Engineer: What is the target?

Analyst: An acyl carrier protein from Bacillota. The site is mainly helical, with hydrophobic residues beside a run of acidic ones.

Engineer: The target sequence is: MQTAYENEIKERVIEVVKRNSMFNAENVSESSNIRRDHGIDSIKMVELVVDLEDEFDIEVDSCSLSFENFSTVELIIRYVIGKAGNGGEA

The starting nanobody is: QVQLVESGGGLVQPGRSLRLSCAASGYIRNFRYMAWYRQAPGKQRELVASILSNGYASYADSVKGRFTISRDNGKNTVYLQMNSLKPEDTAVYYCNVGSRKYWGQGTQVTVSS

Predicted starting complex, target first:
């Protein structure tokens, strides 16, 4: 069961990714690969992560900054939910 | 409330070096990210290099091996060491803090013989 909170995070992540996309911004979805589908290469991924930190008031560990962890929008959403929610939906 | 002060630009011959500095002051929620952009006449502003507070640095392909970004966290200052300068490096260089949130006025770098 997905909460309204998690749906809000999903929508906000998609919006942040759209703002950072080099192309096909209107087609950003959970399945999107940010480099291949939207032109977000390694230097631009750092900007995306910082935008996410500002959007959600979180800090991303620098050891987590890699395409292995941030290659798709789905992975980004999961990361943000884990950081921003810090567990407890009440 | 946020002030970014850039310095170090100028006119140099090809093959020479310049070092840019940018000191950030005031309240900036996200001092973690500092970067240098540049914009040549008639071109889009492009990201040149970025650095996180832990020293993680990234570079555009066009400057790898020639430019080095560094920072002094105690002074909230970011540097760009530009070696082996080429005419195509001619641009206004902008300091950025907070991923396109705060910008300096820009400093002109001109590489010409």
């Amino acid at each position: 069961m997905q909460t309204a909170y998690e749906n809000e995070i999903k929508e906000r992540v998609i919006e942040v990714v759209k703002r950072n996309s080099m192309f096909n911004a209107e087609n950003v979805s959970e399945s999107s690969n940010i480099r291949r589908d939207h032109g977000i290469d390694s230097i631009k991924m750092v900007e995306l992560v910082v935008d996410l930190e500002d959007e959600f008031d979180i800090e991303v560990d620098s050891c987590s900054l890699s395409f292995e962890n941030f290659s798709t929008v789905e992975l980004i959403i999961r990361y943000v939910i884990g950081k921003a929610g810090n567990g407890g939906e009440a | 409330q946020v002030q970014l002060v850039e310095s170090g630009g100028g006119l140099v011959q090809p093959g020479r070096s310049l070092r840019l500095s940018c000191a950030a002051s005031g309240y900036i929620r996200n001092f973690r990210y500092m970067a240098w952009y540049r914009q040549a006449p008639g071109k889009q502003r492009e990201l040149v290099a970025s650095i996180l507070s832990n020293g993680y640095a990234s570079y555009a392909d066009s400057v790898k091996g020639r430019f080095t970004i560094s920072r002094d966290n105690g002074k909230n200052t970011v540097y760009l060491q530009m070696n082996s300068l080429k005419p195509e490096d001619t641009a206004v260089y902008y300091c950025n803090v907070g991923s396109r949130k705060y910008w300096g006025q820009g400093t002109q770098v001109t590489v010409s013989s």

Numbering runs sequentially along each chain, not by an antibody scheme. How do they meet?

Analyst: All structures and outcomes here are computed, not measured. The binder's Leu47, Ser58, Tyr33 and Ser99 cover target Ile43, Val46, Glu47 and Val50. Its Arg32, Arg100 and Lys101 form salt bridges with the target's acidic residues.

Engineer: The first trial is Ser99Gly in the binder's CDR3. The serine lies against target Val50 and hydrogen-bonds to Asp51.

Analyst: It scores below the starting design, and no reliable binding arrangement emerges. Glycine probably gives up those contacts while loosening the loop.

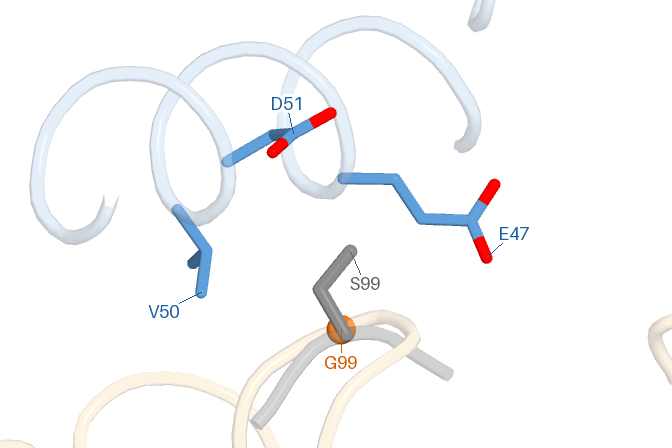
Ser99Gly beside target Glu47, Val50 and Asp51, with the old side chain gray, the new orange and target residues blue. The close-ups each come from a single predicted structure, whose polar contacts are dashed; the text follows the consensus of the predictions, so the two can differ.

Engineer: What about Ser58Ala in CDR2, where the serine rests on target Ile43?

Analyst: It is predicted to be harmless, without a gain. Alanine keeps that contact, so the hydroxyl seems dispensable, although binder Arg100 loses its hydrogen bond to target Asn20. The starting design remains the incumbent, the best so far.

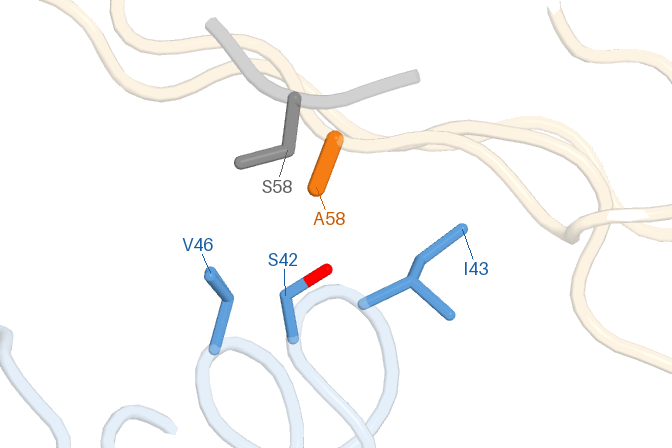
Ser58Ala with target Ser42, Ile43 and Val46.

Engineer: Leu52 in CDR2 only grazes target Val46, Val50 and Leu65. How does Leu52Asn fare?

Analyst: The calculation disfavors it and cannot place the binder with confidence. A polar amide likely suits those hydrophobic neighbors poorly.

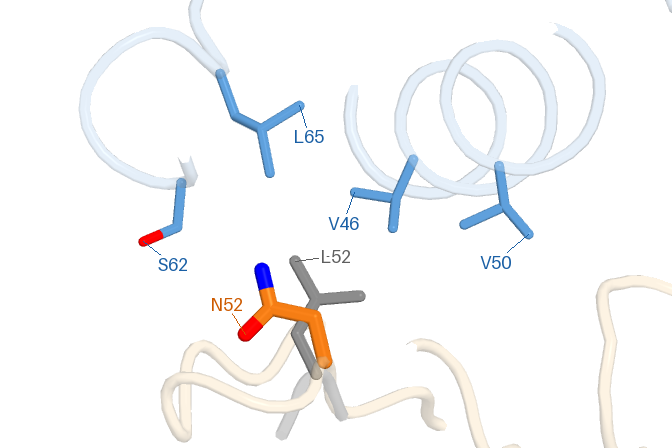
Leu52Asn laid onto the earlier pose, with target Val46, Val50, Ser62 and Leu65.

Engineer: Tyr33Glu replaces a CDR1 ring lying against target Val46, Glu47 and Val50.

Analyst: That is predicted to be harmful, leaving the docking uncertain. It plausibly uncovers the valines and brings negative charge up against Glu47.

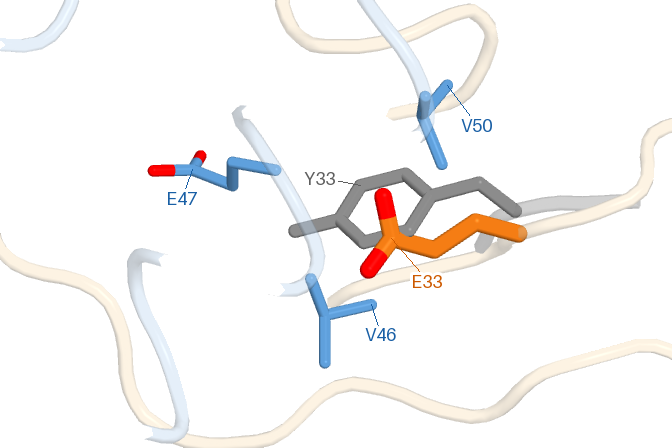
Tyr33Glu laid onto the earlier pose, with target Val46, Glu47 and Val50.

Engineer: And Tyr56Ser? This CDR2 tyrosine brushes target Val46 and Leu65.

Analyst: It scores below the incumbent, with no dependable pose. Even light contact from a large ring may help shield that hydrophobic patch.

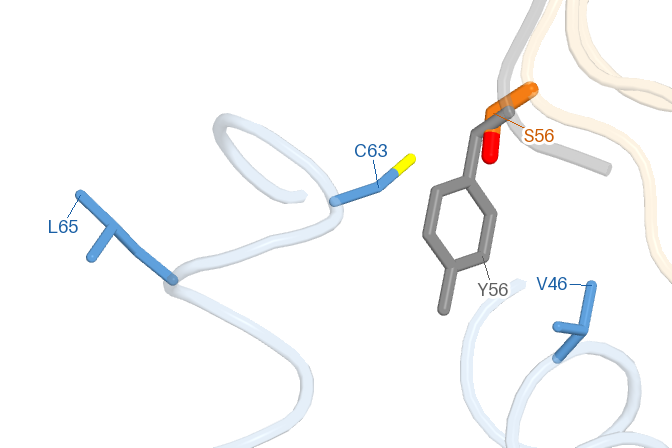
Tyr56Ser with target Val46, Cys63 and Leu65.

Engineer: Leu52Pro changes the leucine at the edge of target Val46, Val50 and Leu65.

Analyst: This is disfavored too, and the complex is poorly defined. Proline and asparagine both lack leucine's hydrophobic reach, which may explain both results. Proline could also distort the backbone.

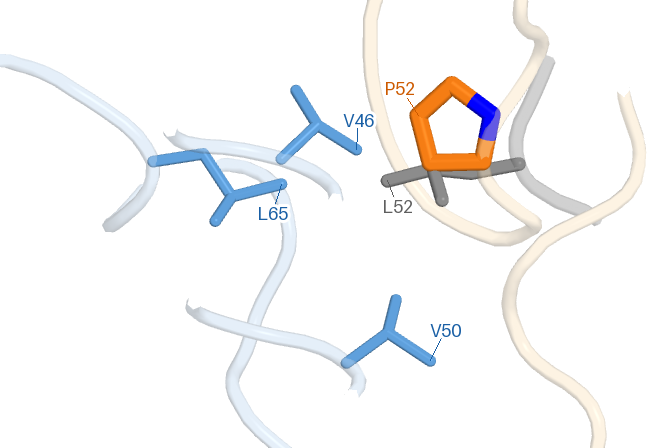
Leu52Pro laid onto the earlier pose, with target Val46, Val50 and Leu65.

Engineer: What does Ser99Val do, given the serine's contact with target Val50 and hydrogen bond to Asp51?

Analyst: The calculation favors it, and it becomes the incumbent. Valine sits against both Glu47 and Val50, while binder Arg100 comes near the target's positive Arg19. Added nonpolar contact apparently outweighs the lost hydrogen bond.

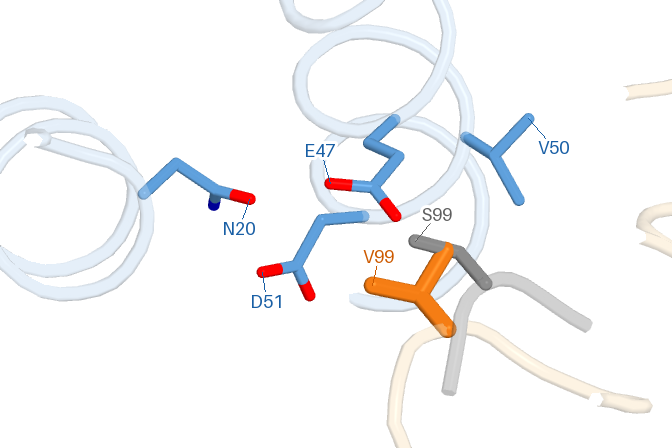
Ser99Val with target Asn20, Glu47, Val50 and Asp51.

Engineer: Next is Arg100Pro in CDR3. The arginine now forms salt bridges with target Glu47 and Asp51 and hydrogen-bonds to Asn20, though positive Arg19 and Lys44 are close.

Analyst: It is predicted to be harmful. Proline makes no lasting contact, and binder Val99 loses touch with target Glu47. The arginine's attractions seem to outweigh any repulsion.

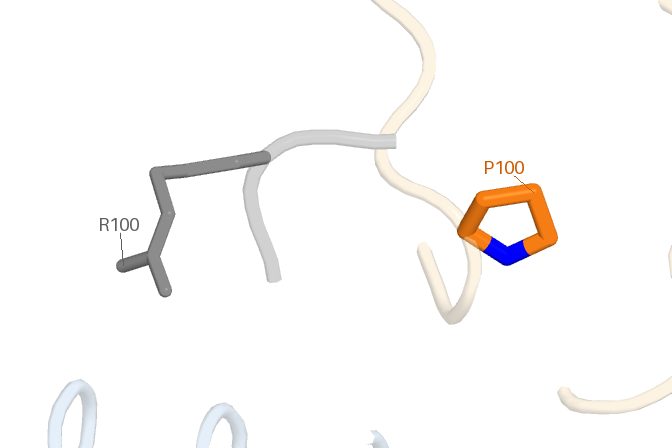
Arg100Pro, with the old binder laid onto the new pose and no target residue close enough to draw.

Engineer: Ser58Ala returns, now alongside Val99. The serine still meets target Ile43.

Analyst: It scores level with the incumbent and is not kept. Alanine holds the Ile43 contact. Binder Arg32 shifts its packing from target Glu53 to Val50, and binder Asn54 loses its hydrogen bond to target Ser62.

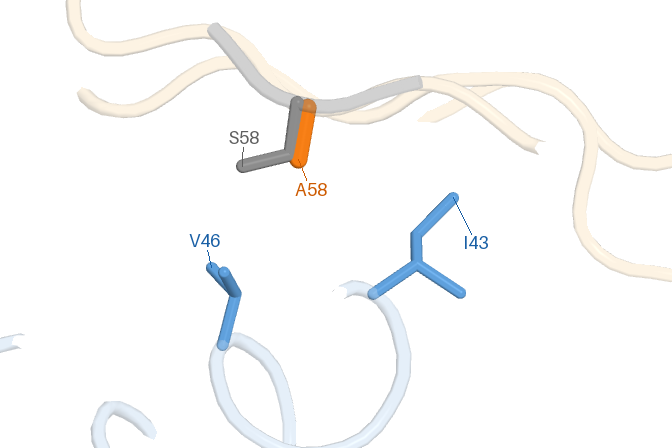
Ser58Ala with target Ile43 and Val46.

Engineer: How about Asn54Asp+Ser58Ala? In CDR2, the asparagine hydrogen-bonds to target Ser62 and the serine touches Ile43.

Analyst: The pair scores far above the incumbent and replaces it. Both contacts persist, while binder Arg32 stops packing against target Glu53. Since Ser58Ala alone makes no difference, the aspartate is the likely source, alone or in concert with alanine. A carboxylate may accept Ser62's hydrogen bond more strongly, but the contacts alone don't explain so large a gain.

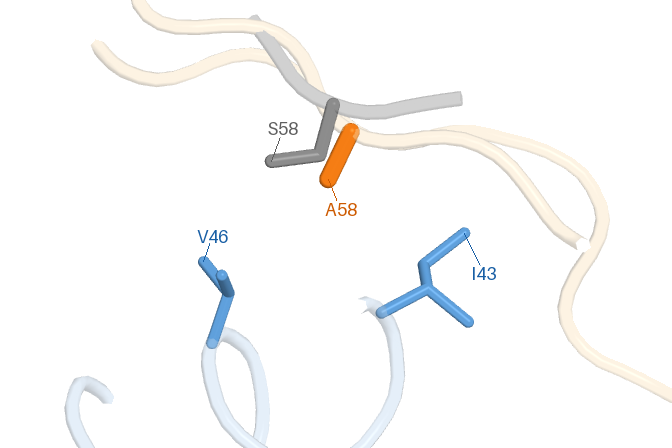
The Ser58Ala mutation of the pair, with target Ile43 and Val46.

Engineer: Arg100Tyr puts a ring in place of the arginine that links target Asn20, Glu47 and Asp51.

Analyst: The calculation strongly disfavors it. Tyrosine only skims Lys44 and Glu47, and a neutral ring cannot form salt bridges. The loss seems to spread: binder Tyr33 drops a hydrogen bond to target Glu47, and binder Leu47 and Val99 part from target Lys44 and Asp51, respectively.

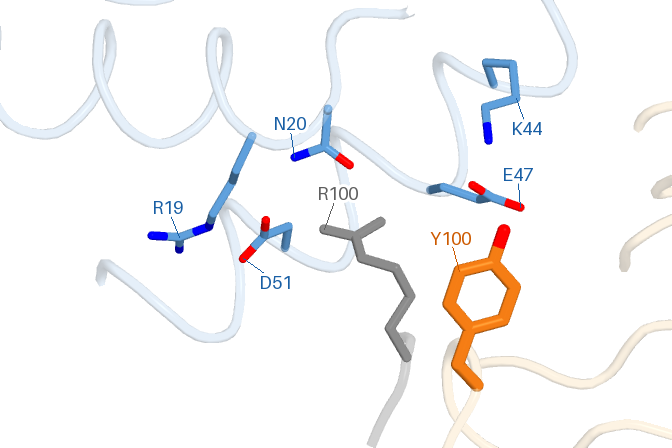
Arg100Tyr with target Arg19, Asn20, Lys44, Glu47 and Asp51.

Engineer: Consider Tyr33Arg+Ser50Ala. The tyrosine lies against target Glu47 and Val50, hydrogen-bonding to the glutamate. The CDR2 serine lightly contacts Ile43 and Val46.

Analyst: Together they score far below the incumbent. Arg33 keeps both neighbors and forms a salt bridge with Glu47, while Ala50 stays marginal. Binder Arg32 and Tyr56 also gain contacts, though binder Leu47 leaves target Lys44. The contacts don't account for the drop. Losing the ring could matter, as with Tyr33Glu, but neither mutation is isolated.

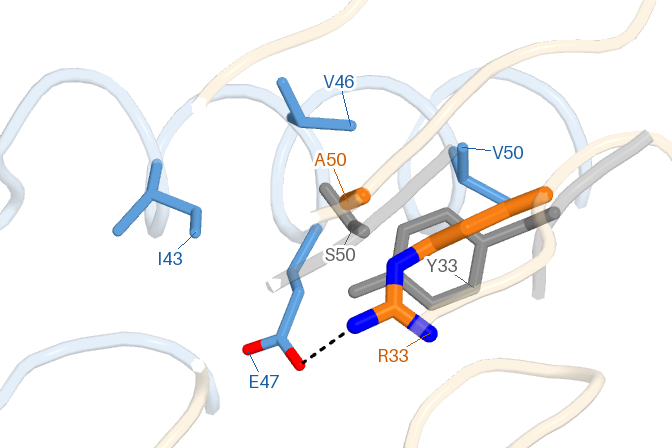
Tyr33Arg+Ser50Ala with target Ile43, Val46, Glu47 and Val50.

Engineer: Ala57Pro alters a CDR2 residue that has no consistent contact with the target.

Analyst: It is predicted to be helpful and becomes the incumbent. Proline also stays clear of the target, and binder Leu47 loses target Lys44, so contacts offer no explanation. It may stiffen the backbone between binder Tyr56 and Ala58.

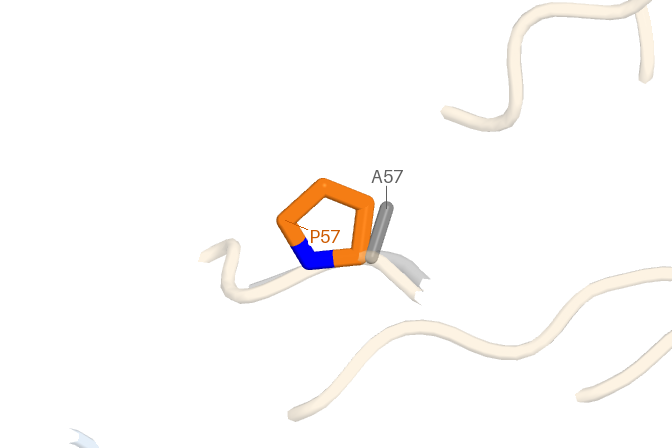
Ala57Pro, with no target residue close enough to draw.

Engineer: And Asn30Thr, at a CDR1 position also away from the target?

Analyst: The calculation is indifferent, so the incumbent stays. Threonine finds no partner either, suggesting that this position contributes little.

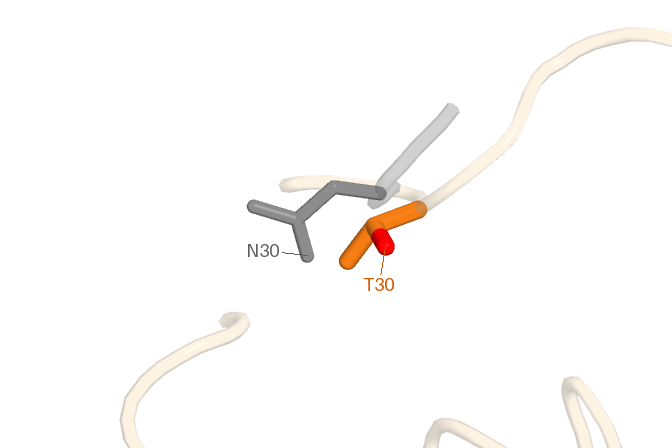
Asn30Thr, with no target residue close enough to draw.

Engineer: What of Arg32Phe+Tyr59Lys? The CDR1 arginine forms a salt bridge with target Glu53 and hydrogen-bonds to the Val60 backbone. The CDR2 tyrosine grazes Ile43.

Analyst: The pair is predicted to be very harmful. The binder adopts a different pose, with Phe32 against target Met45, Leu65, Ser66 and Phe67, and Lys59 still just reaching Ile43. Losing the arginine's polar anchor may let it shift, but the two effects cannot be separated.

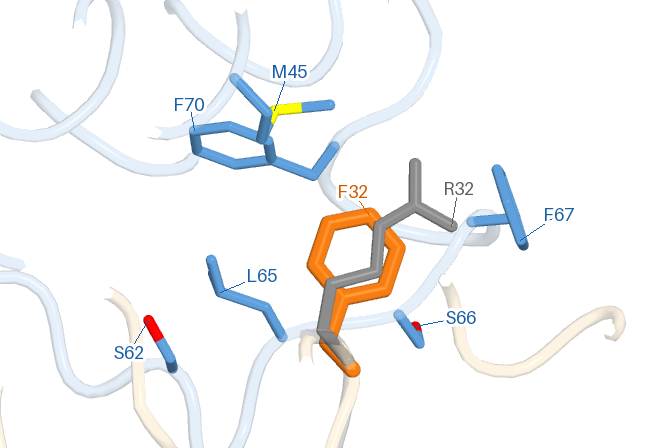
Arg32Phe, with the old binder laid onto the new pose, near target Met45, Leu65, Ser66 and Phe67.

Engineer: Val99Trp enlarges a side chain now nestled against target Glu47, Val50 and Asp51.

Analyst: It scores far below the incumbent. Tryptophan keeps those neighbors, and binder Arg32 gains a salt bridge with target Glu59. However, binder Tyr33 and Arg100 lose their hydrogen bonds to target Glu47 and Asn20, respectively. The bulk probably displaces them. With the glycine and serine results, this suggests a space suited to valine's size.

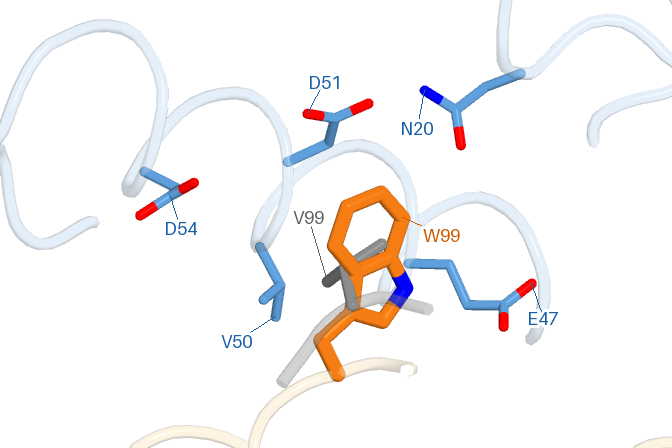
Val99Trp with target Asn20, Glu47, Val50, Asp51 and Asp54.

Engineer: Arg100Lys keeps the charge of the arginine that engages target Asn20, Glu47 and Asp51. What happens?

Analyst: It is heavily disfavored. Lysine makes only glancing contact with Arg19 and Glu47, and binder Val99 loses target Asp51. Charge alone appears insufficient. Arginine's longer reach and broad guanidinium group can engage several partners at once, which lysine, tyrosine and proline do not reproduce here.

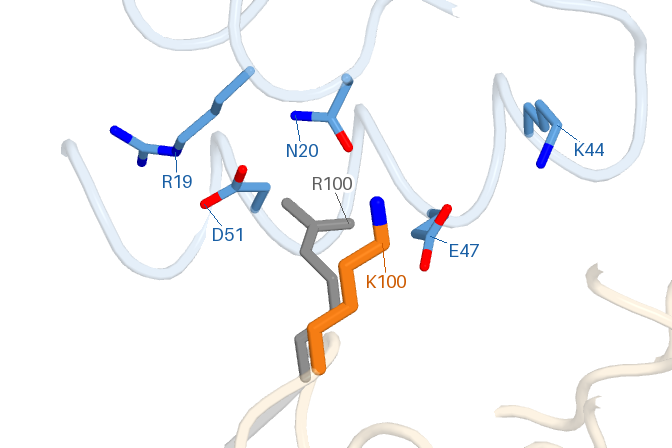
Arg100Lys with target Arg19, Asn20, Lys44, Glu47 and Asp51.

Engineer: Then Tyr56Thr, where the ring now rests on target Ser62 and Leu65?

Analyst: That scores below the incumbent. Threonine hardly reaches Ser62 and misses Leu65, and binder Tyr33 loses its hydrogen bond to target Glu47. As with serine, a small hydroxyl side chain seems unable to replace the ring's coverage.

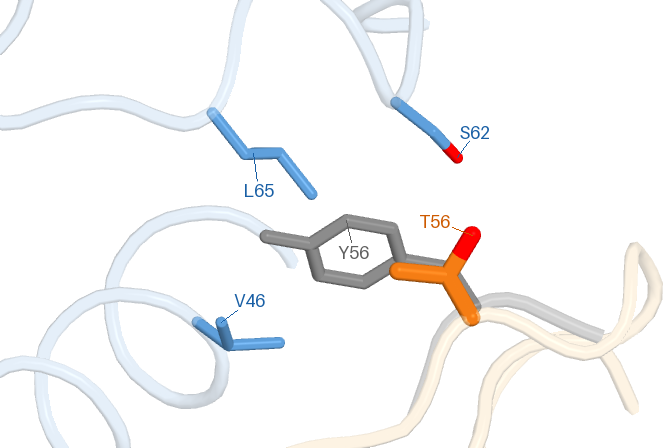
Tyr56Thr with target Val46, Ser62 and Leu65.

Engineer: Which design is best overall?

Analyst: The one carrying Asn54Asp+Ala57Pro+Ser58Ala+Ser99Val. It scores far above the start, with a confidently predicted interface. Its sequence is: QVQLVESGGGLVQPGRSLRLSCAASGYIRNFRYMAWYRQAPGKQRELVASILSDGYPAYADSVKGRFTISRDNGKNTVYLQMNSLKPEDTAVYYCNVGVRKYWGQGTQVTVSS

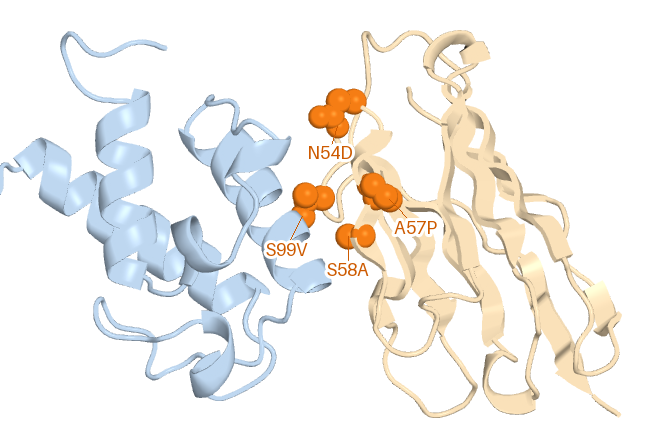
The final complex, with the target pale blue, the binder pale orange and side chains that differ from the start as orange spheres.

Engineer: So what does this target want from a binder?

Analyst: The predictions favor nonpolar cover over target Ile43, Val46, Val50 and Leu65. The binder supplies it through Leu47, Leu52 and Ala58, the rings of Tyr33 and Tyr56, and a compact Val99.

They also favor precisely placed polar groups around that cover. Binder Arg100 links target Asn20, Glu47 and Asp51, and binder Arg32 holds target Glu53 and the Val60 backbone. Binder Tyr33 and framework Tyr37 hydrogen-bond to target Glu47, and binder Asp54 to target Ser62. Pro57 seems to help indirectly.

On the binder, the predictions argue against replacing Arg100, even with lysine, and against glycine or tryptophan at 99, asparagine or proline at 52, small side chains at 56 and glutamate at 33. The paired changes suggest caution with Arg32 and Tyr33, since new salt bridges or hydrophobic contacts need not improve predicted binding.